# Mutating a nanobody against a bacterial decarboxylase

The target is a decarboxylase from Gammaproteobacteria, possibly a single domain of it. The site is a mostly helical surface bordered by loops, where aliphatic side chains lie among polar and charged ones.

Target sequence: MPLTRIVLQEGRSEQALRTLSTLLHDTLVAEFAVPPDDCFQVIETLPAGRLIYDRHYLTGARSDNFILFLITAGKPRSREQKQNLYRALAARLHEVLGIHPDDVMIVIQFNTAEEWSFGGGKMFVPEAL

Starting nanobody (VHH): EVQLVESGGRLVRTGGSLRLSCAASGRTSDIINFGWFRQAPGKEREVVAAIHVDDESAWHADFVKGRFTISRDNAKNTVYLQMNSLKPEDTAVYYCAAYELRSRRSLYLYWGQGTQVTVSS

All structures and binding outcomes here are computational estimates, and none has been measured. Numbering runs sequentially along each chain rather than following an antibody scheme, and every mutation is in the binder.

At the start, all three CDRs reach the target's His94 to Gly98 stretch, while the binder's framework residues Phe37 and Val47 rest against target Glu95. CDR3 also extends over the helix carrying target Thr22 and Leu23. This is our first working design.

## 1. p.His52Leu + p.Tyr99Phe + p.Leu109Phe

His52 in CDR2 lies against target Leu97 and hydrogen-bonds to its backbone. In CDR3, Tyr99 hydrogen-bonds to target Glu95 and touches Val96, while Leu109 has no steady partner. When these mutations are applied, contact with the target should strengthen, and the variant becomes the working design.

Leu52 and Phe99 keep the packing without the hydrogen bonds, and Phe109 grazes target Glu95 and Val96. Binder Trp59 and Leu101 lose contact with target Glu95 and Arg18, respectively. A less polar face may suit this patch, though no single mutation can take the credit.

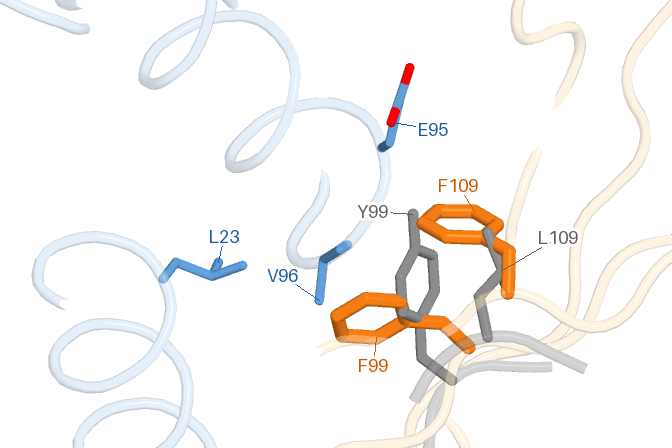
Close-up of p.Tyr99Phe + p.Leu109Phe, with old side chains gray, new ones orange, and target Leu23, Glu95 and Val96 blue. In every panel, a dashed line is a polar contact in that particular model; the text follows the consensus of the predictions, so the two can differ.

## 2. p.Asn33Gly + p.Leu52Asp + p.Arg105Tyr

Asn33 in CDR1 hydrogen-bonds to the target backbone at Glu95 and Val96. Leu52 touches target Leu97, and Arg105 in CDR3 lies against target His25 and Cys39. The predicted effect on affinity is strongly detrimental.

No reliable pose emerges, so any explanation is inference. Glycine cannot make the asparagine's side-chain hydrogen bonds, and aspartate would put a charge beside a target leucine.

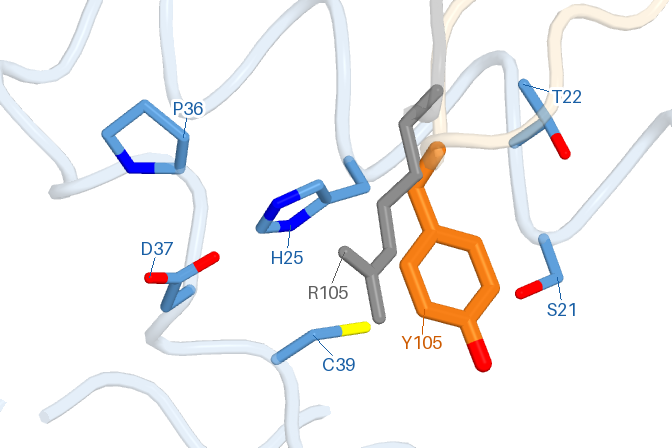
Mutation p.Arg105Tyr is shown with target His25, Pro36, Asp37 and Cys39.

## 3. p.Ala50Asp + p.Leu107Tyr

Ala50 in CDR2 just reaches target Glu95, and Leu107 in CDR3 rests on target Leu23. The binder bearing this pair is predicted to engage the target far less tightly than the working design does.

Its placement is uncertain. Asp50 could repel the target glutamate, and the tyrosine may be too bulky to sit against the helix.

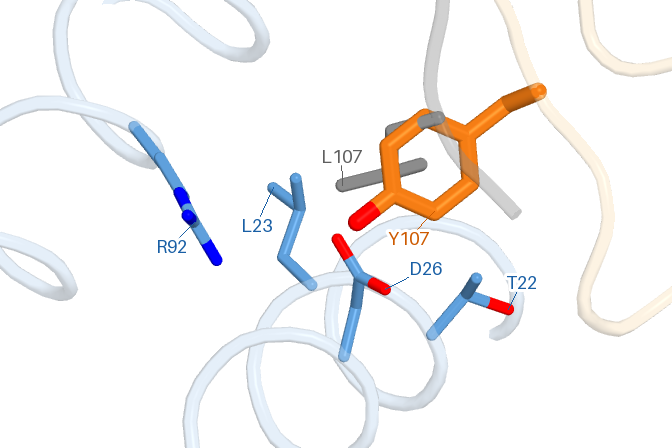
Mutation p.Leu107Tyr is laid onto the working design's pose, beside target Thr22, Leu23, Asp26 and Arg92.

## 4. p.Asp54Tyr + p.Phe99Gln + p.Phe109Leu

Asp54 in CDR2 hydrogen-bonds to target Ser13. Phe99 sits on target Val96, and Phe109 brushes target Glu95 and Val96. For binding to the target, this set is expected to be highly detrimental.

The complex cannot be modelled with confidence. A polar amide facing the target valine is one plausible cost, but the other two mutations may contribute.

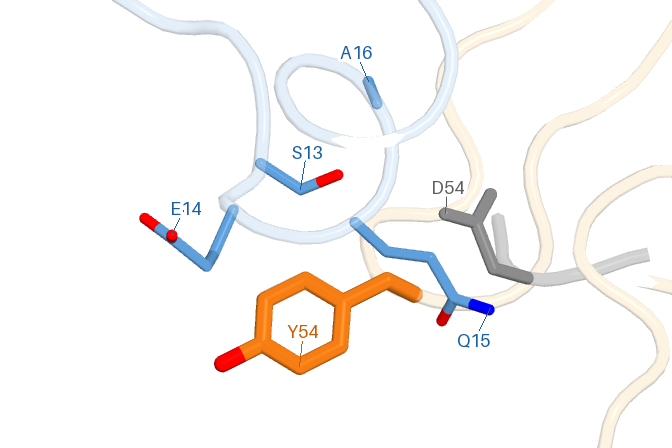
Mutation p.Asp54Tyr appears with target Ser13, Glu14, Gln15 and Ala16.

## 5. p.Leu101Thr + p.Ser106Thr

Both positions are in CDR3, where Leu101 contacts target Thr22 and Ser106 skims target Asp26. With these mutations, predicted binding should persist about unchanged, so neither is carried forward.

Each threonine reproduces its predecessor's contact. This suggests that position 101 can manage with a smaller branched side chain.

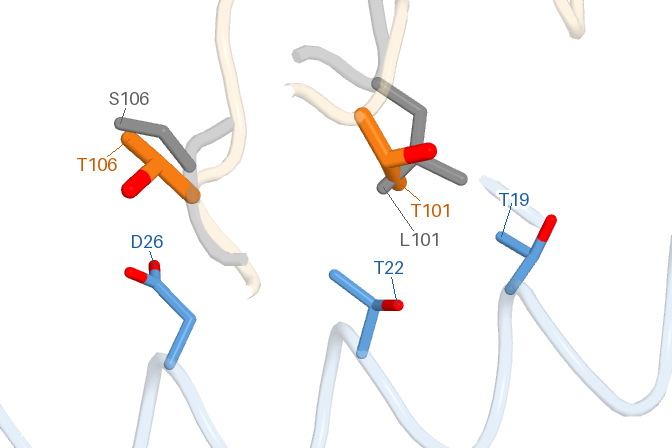
Mutations p.Leu101Thr + p.Ser106Thr are drawn with target Thr19, Thr22 and Asp26.

## 6. p.Asn33Gln + p.Phe109Arg

Asn33 bonds to the backbone of target Glu95 and Val96, the same residues that Phe109 lightly touches. The computed effect on affinity is a large loss.

There is no dependable pose to inspect. Glutamine's extra methylene may push its amide out of register, and any attraction between Arg109 and target Glu95 is apparently insufficient to rescue the pair.

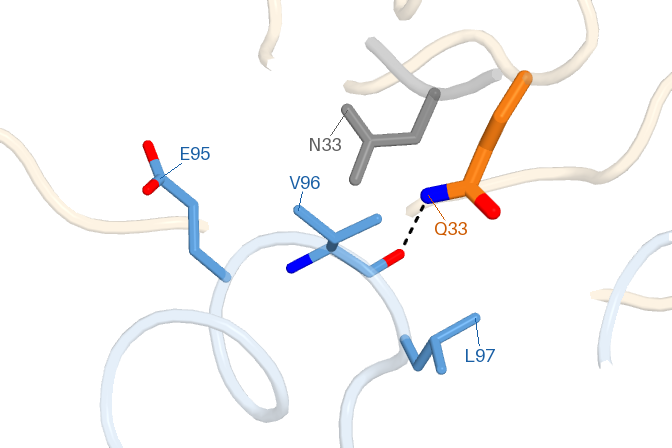
Mutation p.Asn33Gln is shown beside target Glu95, Val96 and Leu97.

## 7. p.Asp54Thr + p.Phe99Ile

Asp54 supplies the hydrogen bond to target Ser13, and Phe99 covers target Val96. This variant is predicted to engage the target about as tightly as the working design, which stays in place.

Ile99 keeps the valine contact, suggesting that an aliphatic group can stand in for the ring. Thr54 loses the hydrogen bond and only grazes target Gln15. Meanwhile, the backbone of binder Leu107 gains a hydrogen bond to target Asp26, which may compensate.

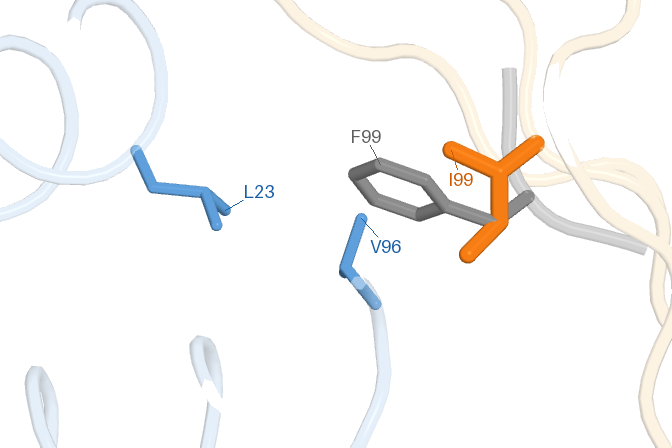
Mutation p.Phe99Ile appears with target Leu23 and Val96.

## 8. p.Ile32Gln + p.Leu101His + p.Ser106Arg

Ile32 in CDR1 leans on target Thr19, Leu101 meets target Thr22, and Ser106 has a marginal contact with target Asp26. For binding, this combination is predicted to be detrimental.

The new contacts are unresolved. Replacing two aliphatic residues with polar ones may loosen packing along the helix, despite the arginine introduced near a target aspartate.

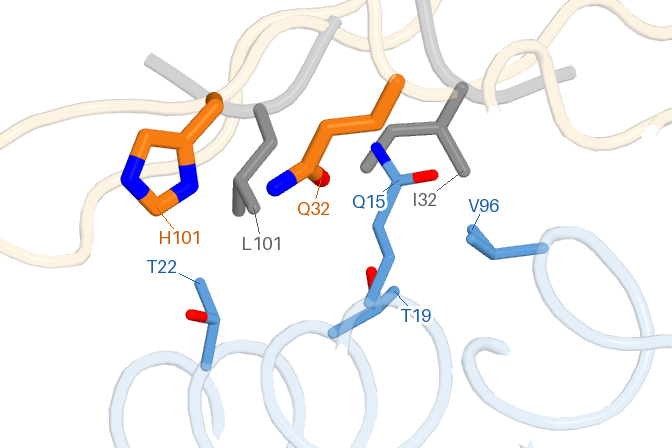
Mutations p.Ile32Gln + p.Leu101His are drawn with target Gln15, Thr19, Thr22 and Val96.

## 9. p.Ile32Leu + p.Leu107Arg

Ile32 and Leu107 lie against target Thr19 and Leu23, respectively. When both are mutated, modelled contact with the target should weaken sharply.

No convincing pose is found. A long, charged side chain beside target Leu23 is the more obvious suspect, although altered branching at binder position 32 could also matter.

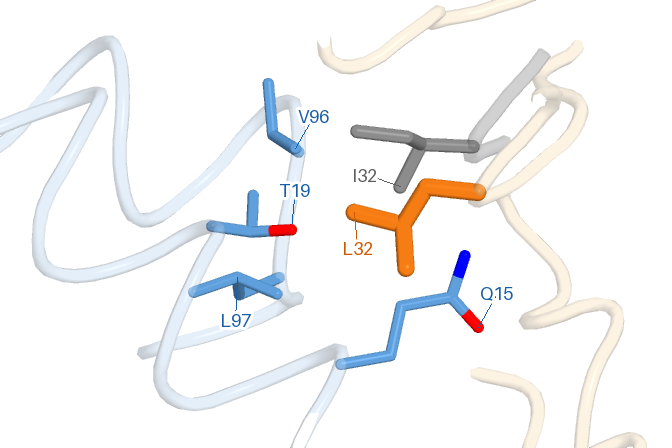
Mutation p.Ile32Leu is shown with target Gln15, Thr19, Val96 and Leu97.

## 10. p.Phe99His + p.Leu107Asp + p.Phe109Glu

Phe99 contacts target Val96, Leu107 contacts target Leu23, and Phe109 skims target Glu95 and Val96. The expected effect on affinity is severely detrimental.

The binder cannot be placed reliably. The mutations strip hydrophobic surface from CDR3 and would bring two carboxylates near target Asp26 and Glu95, probably adding repulsion to the cost of desolvation.

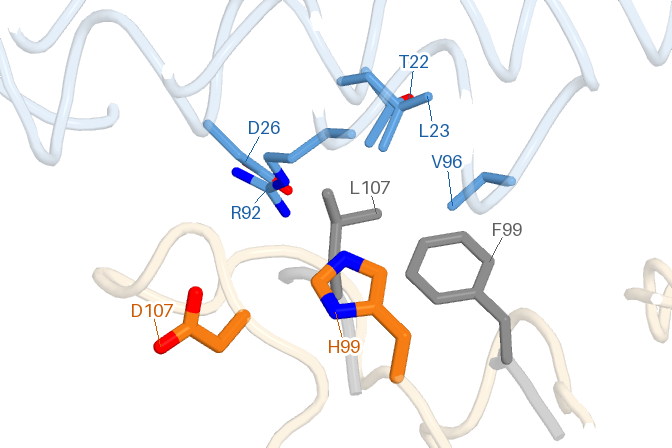
Mutations p.Phe99His + p.Leu107Asp appear with target Leu23, Asp26, Arg92 and Val96.

## 11. p.Ile32Val + p.Asn33Thr

Back in CDR1, Ile32 touches target Thr19, and Asn33 bonds to the target backbone at Glu95 and Val96. The binder bearing this pair is predicted to engage the target more tightly than the working design does, and replaces it.

Val32 now meets target Gln15. Thr33 keeps the hydrogen bond to the backbone of target Val96 and also packs against that residue. Threonine's hydroxyl and methyl plausibly suit this double role, though the two mutations are not tested separately.

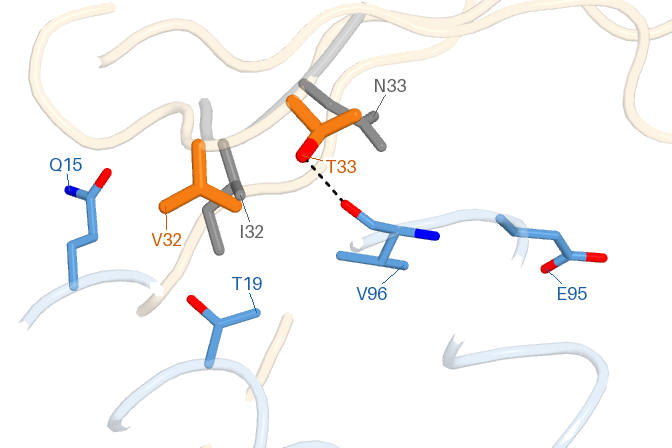
Mutations p.Ile32Val + p.Asn33Thr are shown with target Gln15, Thr19, Glu95 and Val96.

## 12. p.Asp54Thr + p.Phe99Tyr + p.Leu101Gly

In the new working design, Asp54 bonds to target Ser13, Phe99 sits on target Val96, and Leu101 spans target Arg18 and Thr22. For binding, these mutations are computed to be very detrimental.

The pose shifts. Thr54 meets target Gln15 and Tyr99 contacts target Leu23 and Val96, but Gly101 has no stable partner. Binder Trp59 loses its hydrogen bond to the backbone of target His94, and binder Leu107 leaves target Leu23. Removing the side chain at 101 may take away a support for CDR3, and the hydroxyl at 99 may add to the cost.

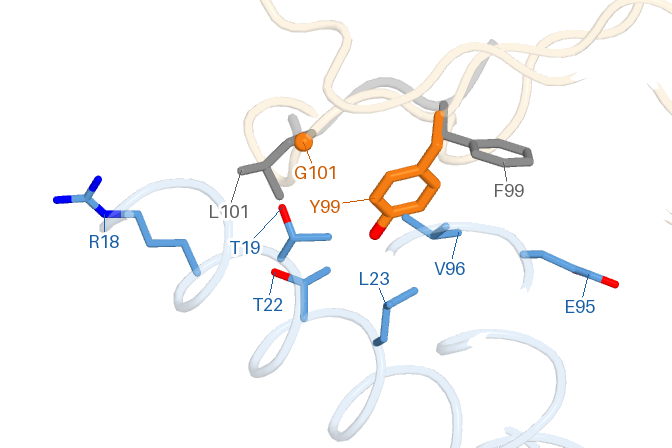
Mutations p.Phe99Tyr + p.Leu101Gly are drawn with target Arg18, Thr22, Leu23 and Val96.

## 13. p.Leu52Phe + p.Phe99Tyr + p.Leu107Tyr

Leu52 now only brushes target Val96 and Leu97, while Phe99 rests on that valine. Leu107 touches target Leu23 and bonds through its backbone to target Asp26. With these mutations, predicted binding should weaken greatly.

Yet Phe52 reaches target Gln15, Ala16 and Leu97, and Tyr99 adds target Leu23. Tyr107 keeps the old contacts while packing against target Asp26, and binder Trp59 gains packing against target His94. The contacts do not explain the loss.

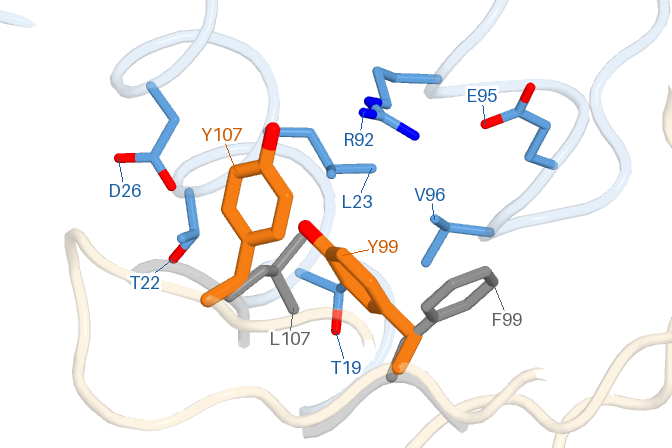
Mutations p.Leu107Tyr + p.Phe99Tyr appear with target Leu23, Asp26, Glu95 and Val96.

## 14. p.Thr33Gln + p.Asp54Met + p.Ser106Thr

Thr33 packs against target Val96 and bonds to its backbone, Asp54 bonds to target Ser13, and Ser106 grazes target Thr22 and Asp26. The predicted effect on affinity is a steep decline.

The geometry is uncertain. Since Thr106 is tolerated in variant 5, suspicion falls on methionine at 54 and on glutamine at 33, which also features in variant 6 and may be too long.

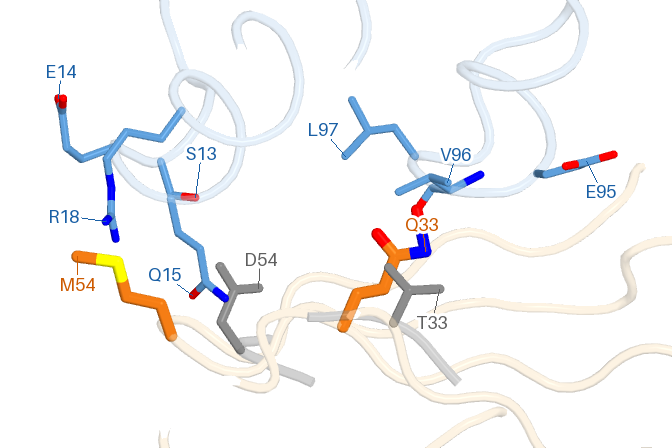
Mutations p.Thr33Gln + p.Asp54Met are shown with target Ser13, Gln15, Glu95 and Val96.

## 15. p.Phe99Gln

Only Phe99, the ring against target Val96, changes here. The binder bearing glutamine is expected to engage the target far less tightly than the working design does.

No trustworthy pose results, but this time the loss belongs to one mutation. Together with the tolerance of isoleucine in variant 7, it suggests that position 99 needs a hydrophobic side chain.

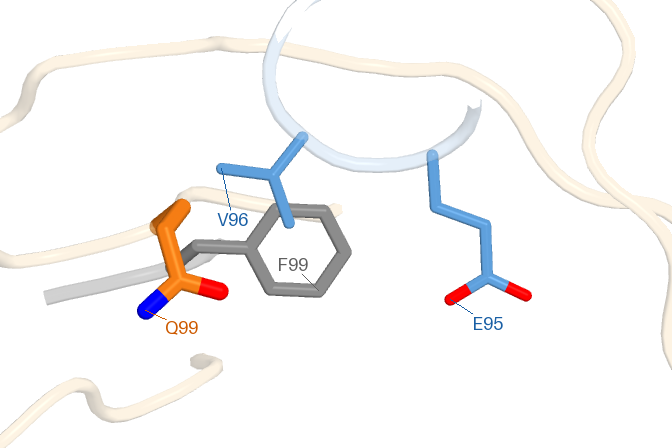
Mutation p.Phe99Gln is drawn beside target Glu95 and Val96.

## 16. p.Leu107Gly

Leu107 contacts target Leu23 and makes a backbone hydrogen bond to target Asp26. For binding, glycine is predicted to be strongly beneficial, and it enters the working design.

Gly107 keeps the hydrogen bond. Binder Phe99 now reaches target Leu23, and binder Phe109 settles against target Val96. Removing the side chain probably gives CDR3 the room or flexibility to seat both rings. That would fit the losses in every variant carrying tyrosine, arginine or aspartate here, although each has other mutations too.

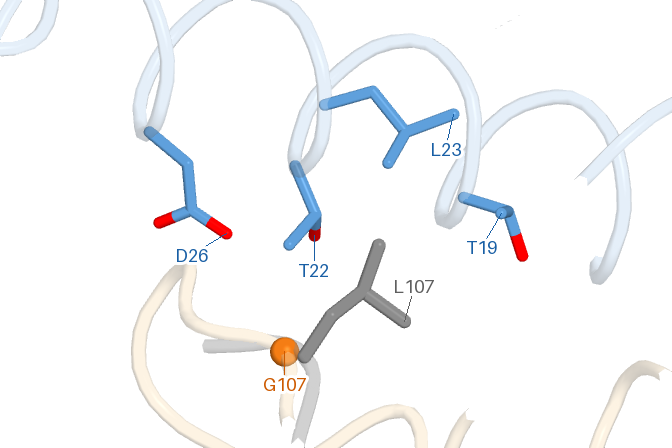
Mutation p.Leu107Gly appears with target Thr19, Thr22, Leu23 and Asp26.

## 17. p.Ala50His + p.Leu52Glu + p.Leu101Tyr

Ala50 lightly touches target Glu95, Leu52 skims target Val96 and Leu97, and Leu101 lies across target Arg18 and Thr22. When all three change, modelled contact with the target should weaken substantially.

The prediction offers no secure arrangement. The new rings may crowd the interface, and Glu52, like Asp52 earlier, would place a charge beside hydrophobic target residues.

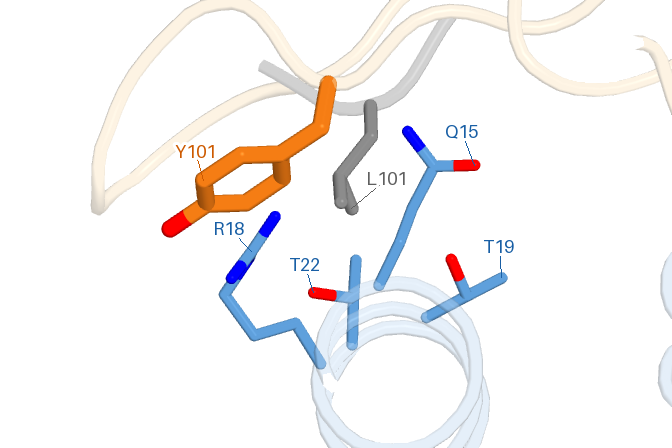
Mutation p.Leu101Tyr is laid onto the working design's pose, with target Gln15, Arg18, Thr19 and Thr22.

## What this target wants from a binder

The best design is variant 16, predicted to bind far better than the start and with a confidently modelled interface. It carries p.Ile32Val + p.Asn33Thr + p.His52Leu + p.Tyr99Phe + p.Leu107Gly + p.Leu109Phe.

Final sequence: EVQLVESGGRLVRTGGSLRLSCAASGRTSDIVTFGWFRQAPGKEREVVAAILVDDESAWHADFVKGRFTISRDNAKNTVYLQMNSLKPEDTAVYYCAAFELRSRRSGYFYWGQGTQVTVSS

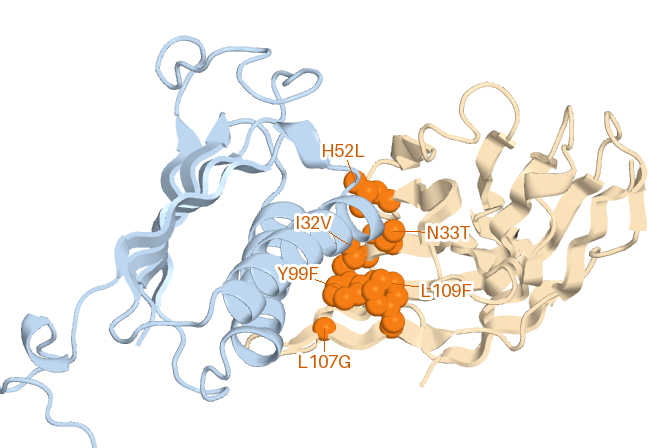
The final complex shows the target in pale blue and the binder in pale orange, with side chains that differ from the start as orange spheres.

The predictions favor a hydrophobic centre in CDR3, with Phe99 against target Thr19, Leu23 and Val96, and Phe109 against target Arg92 and Val96. Glycine at 107 appears to make room for them while bonding to target Asp26. The preferences at 99 and 107 are the best supported, because single mutations isolate them.

Around this centre, they favor compact CDR1 residues, with Val32 on target Gln15 and Thr19, and Thr33 bonded to the backbone of target Val96. In CDR2, Asp54 bonds to target Ser13, though that bond seems dispensable, and Trp59 bonds to the backbone of target His94 while covering Val96 to Gly98. Binder Leu101 packs against target Arg18 and Thr22, with threonine also tolerated there. Binder Arg105 rests on target His25 and Cys39, and framework Phe37 and Val47 on target Glu95.

The predictions disfavor glutamine at binder position 99. Less certainly, since the evidence comes from combined mutations, they also argue against histidine or tyrosine at 99, glutamine or glycine at 33, acidic residues at 50 or 52, glycine or rings at 101, bulk or charge at 107, and charge at 109.